A phenylalanine on a β-strand, flanked by a leucine-bearing loop, marks the binding site on the target, a STAS domain-containing protein from Streptosporangiales. The binder is a helical miniprotein of 89 residues. All structures and binding outcomes described here are computed, and none has been measured.

Target sequence: MPATPWTCRLLATFACQHRPGVTVISVAGDLKAANADHLDAFISRARRRPGDHVVLDLSEVPFMAQTGLRVLLNVRALTRRHGGDLHLAALQESPARLLTTTGARPVLTVHHSVEAAILAAPHVSQAPPKWVVDSRTPGGRCRWPLNDLAPAPA

Starting binder: HHHHQQQQHQQQLERLLEVSDDEIEDFLKQIDELLEKNNTPQLAFMVLKQLVRAERRYDKGEISEKSLKAIGKFAEKIQKRFEDFAKNQ

Here is the predicted structure of the unmutated complex.
Amino acid sequence: MPATPWTCRLLATFACQHRPGVTVISVAGDLKAANADHLDAFISRARRRPGDHVVLDLSEVPFMAQTGLRVLLNVRALTRRHGGDLHLAALQESPARLLTTTGARPVLTVHHSVEAAILAAPHVSQAPPKWVVDSRTPGGRCRWPLNDLAPAPA
Amino acid sequence: HHHHQQQQHQQQLERLLEVSDDEIEDFLKQIDELLEKNNTPQLAFMVLKQLVRAERRYDKGEISEKSLKAIGKFAEKIQKRFEDFAKNQ
């Protein structure tokens, strides 16, 4: 295998539909060119509709390259076209500085915590979330690999 | 019970940030056994987060390149075992 450290590519992601219309996505690792498309694809699959509010928990992201920022801006644009918004939560210093130096900070919705972002997202009807074919969590609130849909011993 | 058990698992996993360089691979094996016994997506993500945090120990000079590679291989194993929503060809 190439000598490129896998750390340039390791990006852990997890998604949970907190309530109808609000999907929380947790990310850990550096957002770099090598993994930006994977994050983009993950966000696209994790939300039920393009207009769902997306809360992106960045508390474990110490670095973000401009390619990562481009993904976030594209996700924001698509989401806002359909009535939602992208909410960034818990930015660390380096990603926050990138937003400032590139001029992106004023156009992005940023919260100090995931809880604040969840509270700011609009409430929608109370219908329980119904995750489609990609839901891997019983009860439809979180997404993960397919093996979570199989019955497992308690 | 789930909340209490998650806190116990989190405390156990945080030891990855403290074990010596030569103990890394043995500790990864213990984590693998934990995942086999508690095969949930929440625990798997908790593990992956700790692996990302442990990688940063390499940047701080606390662990060797060998340990960094072991962490990376283990993270890939966990991710392959738990298919993620961002997978594309």
């Amino acid at each position: 295998m190439p000598a490129t450290p896998w750390t340039c590519r390791l990006l852990a992601t997890f998604a949970c539909q907190h309530r109808p219309g609000v999907t929380v996505i947790s990310v850990a690792g550096d957002l770099k060119a090598a993994n930006a498309d994977h994050l983009d694809a993950f966000i696209s699959r994790a939300r039920r509709r393009p207009g769902d509010h997306v809360v992106l928990d960045l508390s474990e992201v110490p670095f973000m390259a401009q390619t990562g920022l481009r993904v976030l801006l594209n996700v924001r644009a698509l989401t806002r076209r359909h009535g939602g918004d992208l909410h960034l939560a818990a930015l660390q210093e380096s990603p926050a500085r990138l937003l400032t130096t590139t001029g992106a900070r004023p156009v992005l919705t940023v919260h100090h915590s995931v809880e604040a972002a969840i509270l700011a997202a609009p409430h929608v009807s109370q219908a329980p979330p119904k995750w489609v074919v990609d839901s891997r969590t019983p009860g439809g609130r979180c997404r993960w690999p397919l093996n979570d849909l199989a019955p497992a011993p308690a | 019970h789930h909340h209490h058990q998650q806190q116990q698992h989190q405390q156990q996993l945080e030891r990855l940030l403290e074990v010596s360089d030569d103990e890394i691979e043995d500790f990864l094996k213990q984590i693998d056994e934990l995942l086999e016994k508690n095969n949930t997506p929440q625990l798997a993500f908790m593990v992956l987060k700790q692996l990302v945090r442990a990688e940063r120990r390499y940047d701080k000079g606390e662990i060797s390149e060998k340990s960094l590679k072991a962490i990376g291989k283990f993270a890939e194993k966990i991710q392959k075992r738990f298919e993620d929503f961002a997978k594309n060809q």

Initially, Phe45 on binder helix 3 lies against target Phe14 and its neighbours. Binder Val52, Glu55 and Ala75 gather around target Leu10, while binder Arg53 and Arg56 form salt bridges with target Glu60. Each candidate carries substitutions in the binder and is compared with its parent, the best design up to that point.

## Candidate 1

Phe45Leu with Ala86Val is predicted to bind more weakly than the starting design, which remains the parent. The Phe45 ring covers target Ala12, Thr13, Phe14, Ser26 and Trp144, whereas Ala86 on helix 4 has no consistent partner. The candidate cannot be placed reliably on the target, perhaps because leucine covers less of that patch.

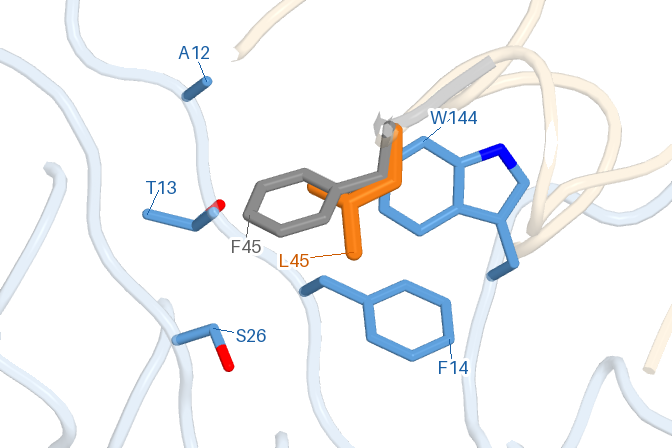
Phe45Leu laid onto the parent's pose, with the old side chain gray, the new one orange, and target Ala12, Thr13, Phe14, Ser26 and Trp144 blue. Throughout, dashed lines are the polar contacts of just the one model drawn; the text follows the consensus of the predictions, so the two can differ.

## Candidate 2

Phe45Ala with Phe82Leu ranks far lower and is dropped. In the parent, both rings meet target Trp144, Phe82 doing so from helix 4. Alanine leaves only a methyl group at position 45, and no dependable binding mode emerges. Lost packing is a likely cause, although the two effects are not separated.

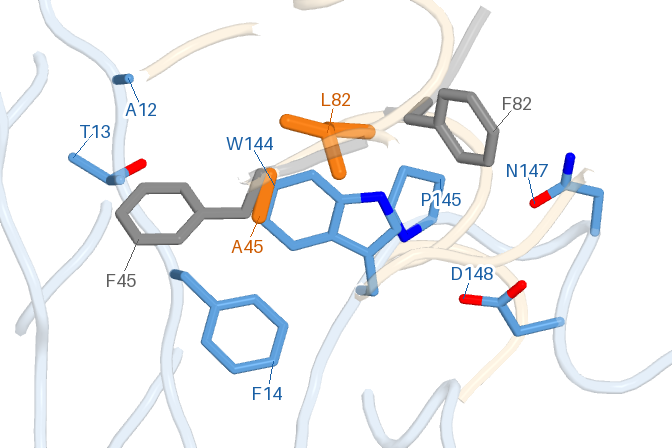
Phe45Ala and Phe82Leu overlaid on the parent's pose, near target Ala12, Thr13, Phe14 and Trp144.

## Candidate 3

On its own, Phe45Leu is predicted to be damaging, and the parent stands. The placement again becomes uncertain, so this substitution suffices to lower the ranking without Ala86Val. Hydrophobicity alone seems insufficient: a broad, flat ring probably fits the strand surface around target Phe14 better than a branched aliphatic chain.

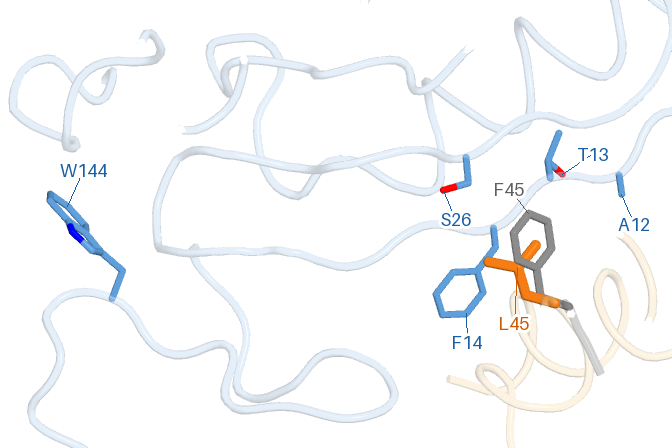
Phe45Leu beside target Ala12, Thr13, Phe14, Ser26 and Trp144.

## Candidate 4

Ile71Val is predicted to be tolerated, ranking about level with the parent, and is not adopted. Neither side chain at this helix 4 position keeps a contact with the target, which may explain why losing one carbon matters little even though the binder shifts.

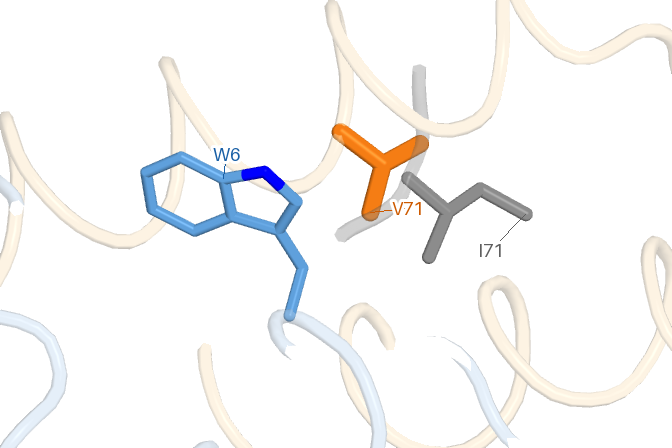
Ile71Val shown with target Trp6.

## Candidate 5

With Gln79Lys, the binder is predicted to bind more tightly and becomes the new parent. Gln79, on helix 4, only grazes target Leu10, and the positively charged lysine finds no steady partner. The binder settles into a different position, but the contacts of residue 79 do not explain the gain.

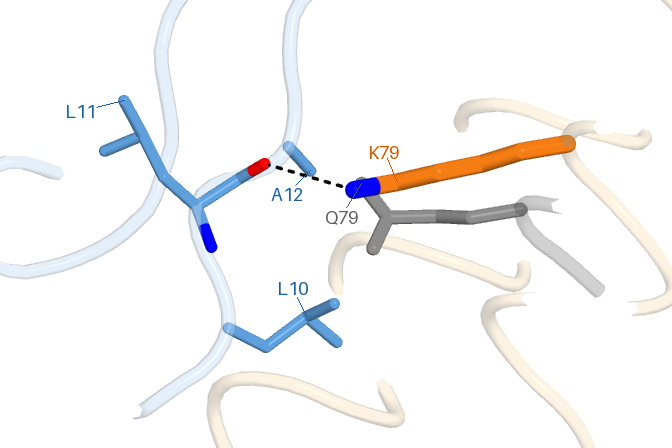
Gln79Lys shown with target Leu10, Leu11 and Ala12.

## Candidate 6

The pair Gln42Gly and Glu55Asp ranks lower and is set aside. Both positions are on helix 3. Gln42 just brushes target Phe14, while Glu55 rests against target Arg9 and Leu10 and hydrogen-bonds to the latter's backbone. The candidate's placement is unreliable. Aspartate may be too short for that bond, and glycine may loosen the helix.

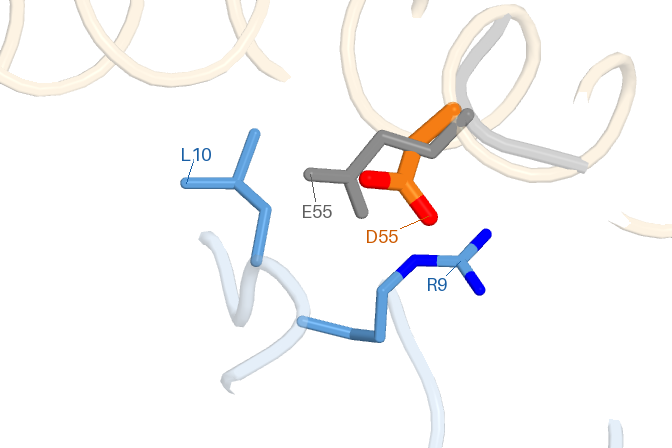
Glu55Asp laid onto the parent's pose beside target Arg9 and Leu10.

## Candidate 7

Ala75Leu is predicted to be severely damaging and is not kept. The small Ala75 side chain on helix 4 sits directly against target Leu10, and with leucine no convincing complex is found. The bulkier side chain probably lacks room and holds the helix away from the target loop.

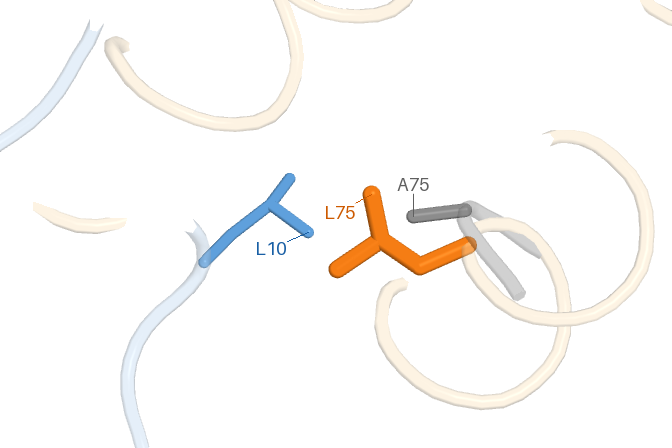
Ala75Leu overlaid on the parent's pose next to target Leu10.

## Candidate 8

Combining Gln42Ala and Glu55Ser gives a design predicted to bind much more weakly, so the parent is retained. No reliable pose results. Serine is probably too short to reproduce the packing and backbone hydrogen bond of Glu55 at target Leu10. Since alanine favors helices, a loosened helix at position 42 is a less likely explanation here, though neither substitution is tested alone.

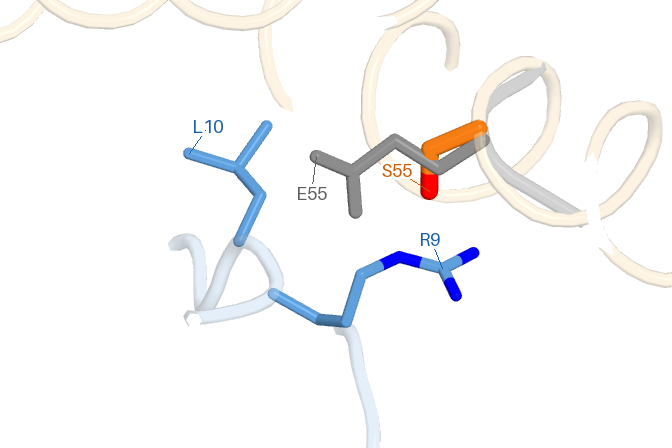
Glu55Ser laid onto the parent's pose beside target Arg9 and Leu10.

## Candidate 9

Arg56Lys with Phe82Ala is predicted to be advantageous, and both are carried forward. In the parent, Arg56 on helix 3 leans on target Pro62, and Phe82 no longer has a stable contact. Lys56 instead forms a salt bridge with target Asp30, Ala82 meets target Asn147, and binder Lys49 gains a salt bridge with target Glu60. The new charge pairs plausibly help, but neither substitution can take sole credit.

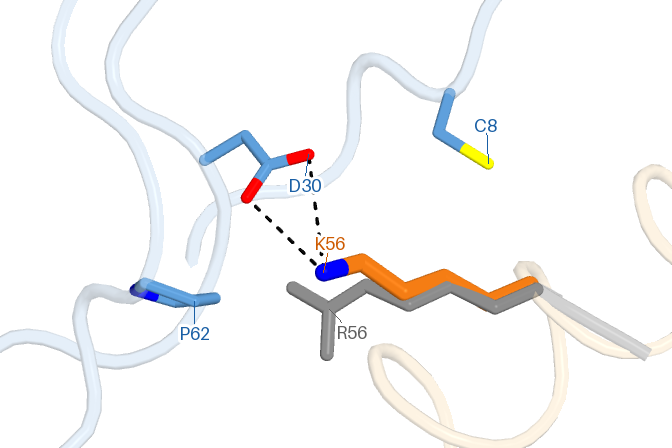
Arg56Lys with target Cys8, Asp30 and Pro62, the old binder laid onto the new pose.

## Candidate 10

Tyr58Ser with Lys79Phe ranks far below the parent and is discarded. Position 58 on helix 3 has no lasting target contact in either form. Lys79 lightly touches target Asp148 and Leu149, whereas Phe79 lies against target Pro145 and Asn147. The binder moves, bringing its Pro41 onto target Phe14 and Trp144 and its Ala44 onto the same tryptophan. These added contacts leave the decline unexplained and show that more packing need not mean a higher rank.

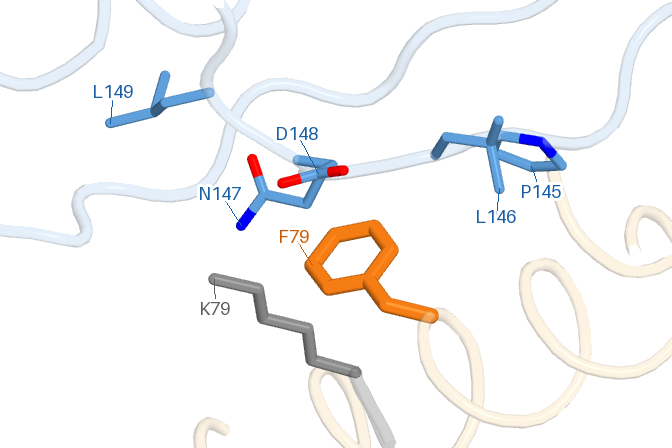
Lys79Phe beside the target segment from Pro145 to Leu149.

## Candidate 11

Phe45Met and Glu55Thr together are predicted to be highly damaging, leaving the parent in place. Phe45 covers target Ala12, Thr13, Phe14 and Ser26, while Glu55 contacts target Cys8 and Leu10 and retains its backbone hydrogen bond. With both replaced, the binder has no well-defined position. Flexible methionine may be a poor stand-in for a ring, and β-branched threonine is both shorter than glutamate and less suited to a helix.

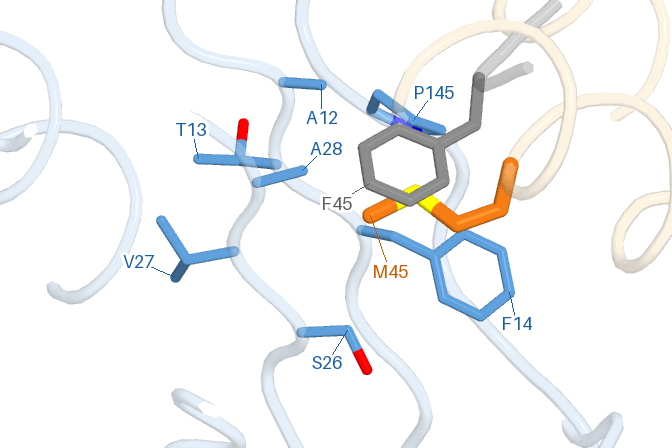
Phe45Met among target residues including Ala12, Thr13, Phe14 and Ser26.

## Candidate 12

A binder carrying Pro41His and Ala82His is predicted to bind more weakly and is not taken further. Pro41 on helix 3 touches target Pro145 and hydrogen-bonds through its backbone to target Asn147, which Ala82 also contacts. In the shifted complex, His41 only skims target Phe14 and His82 has no regular partner. The larger rings may fit poorly against this C-terminal stretch of the target.

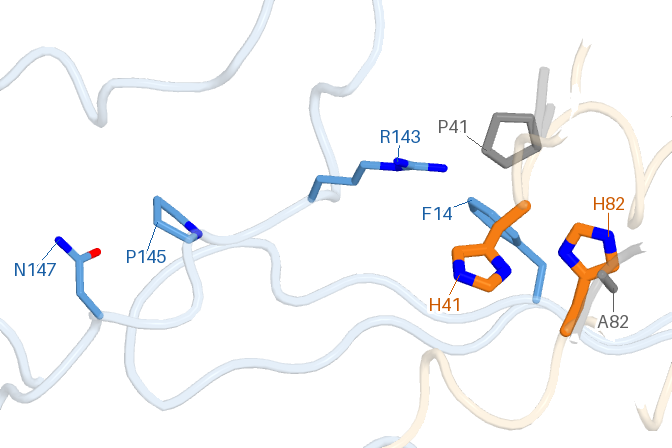
Pro41His and Ala82His with target Phe14, Arg143, Pro145 and Asn147.

## Candidate 13

Gln42Glu with Leu51Tyr ranks lower, and the parent is unchanged. Both helix 3 positions gain contact: Glu42 keeps target Phe14 and adds target Cys142, and Tyr51 settles against target Leu10, which Leu51 scarcely reaches. As the binder shifts, its Asn39 and Pro41 meet target Trp144, with Pro41 also reaching target Cys142. However, binder Lys49 loses its salt bridge to target Glu60, and binder Glu55 its packing against target Leu10. These losses may outweigh the gains.

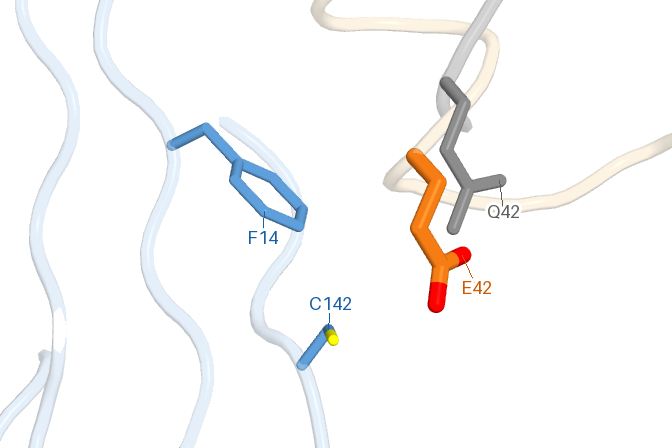
Gln42Glu beside target Phe14 and Cys142.

## Candidate 14

With Lys49Asn and Tyr58Asp, the design is predicted to bind far more weakly and is rejected. Lys49 on helix 3 lies against target Ala28 and pairs with target Glu60, while Tyr58 has no steady partner. The candidate yields no trustworthy pose. Short, neutral asparagine cannot form the salt bridge, but Tyr58 is also replaced in candidate 10, so a role for it within the binder remains possible.

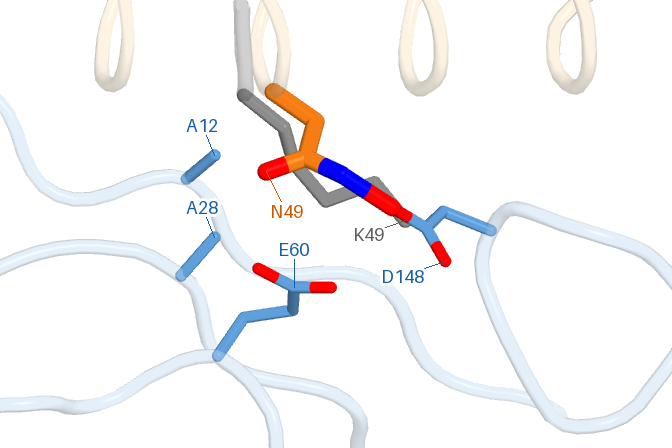
Lys49Asn with target Ala12, Ala28, Glu60 and Asp148.

## Candidate 15

Val19Leu with Glu76Lys ranks higher, and both are kept. Position 19 lies in a loop and holds no target contact before or after. On helix 4, Glu76 only brushes target Ala152, whereas Lys76 rests on target Pro153. Binder Lys79 gains a salt bridge to target Asp148 and a hydrogen bond to the backbone of target Leu149, and binder Lys49 adds packing against target Glu60. The charge reversal may help helix 4 engage the target's tail, although its effect is not isolated.

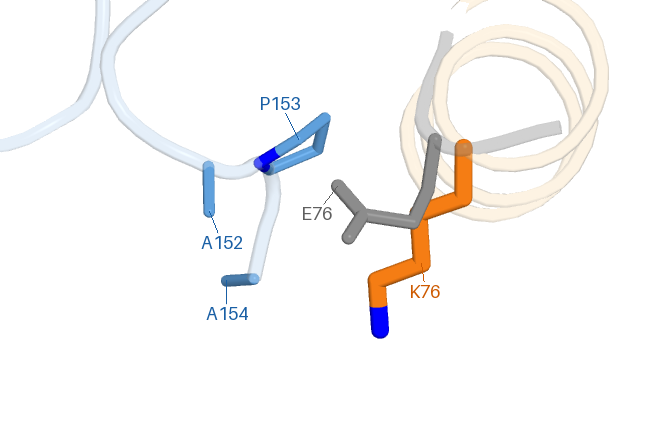
Glu76Lys beside target Ala152, Pro153 and Ala154.

## The resulting design

Candidate 15 is the best design overall, carrying Val19Leu, Arg56Lys, Glu76Lys, Gln79Lys and Phe82Ala. It ranks far above the starting binder, and its interface is predicted with confidence.

Final binder: HHHHQQQQHQQQLERLLELSDDEIEDFLKQIDELLEKNNTPQLAFMVLKQLVRAEKRYDKGEISEKSLKAIGKFAKKIKKRAEDFAKNQ

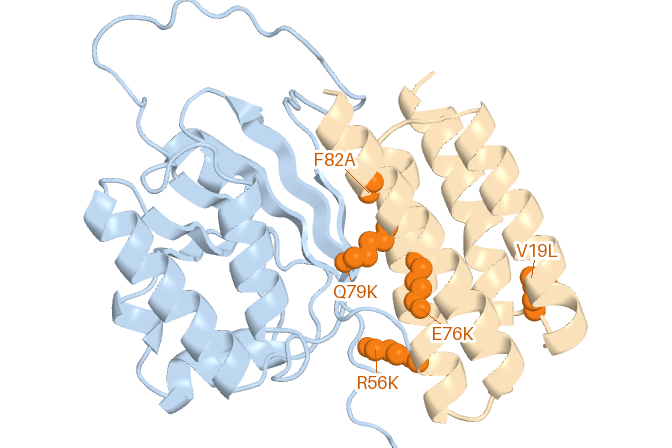
The whole final complex, with the target pale blue, the binder pale orange and the side chains that differ from the start as orange spheres.

The predictions favor an interface built on binder helix 3, with an aromatic ring at position 45 over the target strand from Ala12 to Phe14. Around target Leu10, they favor a small residue at binder position 75 and probably a full-length glutamate at 55, alongside the unvaried Val52. Positive side chains suit the target's acidic groups: binder Lys49 and Arg53 pair with target Glu60, binder Lys56 with target Asp30, and binder Lys79 with target Asp148. Along the target's C-terminal stretch, the preferred design has compact Pro41 and Ala82, together with Lys76.

Single substitutions argue against leucine at binder positions 45 and 75. Paired substitutions argue, less directly, against shortening Glu55, removing the charge of Lys49 or Lys79, replacing Tyr58, or placing histidines at 41 and 82. New packing appears to be a poor trade when it displaces the salt bridge to target Glu60 and the contact between binder Glu55 and target Leu10.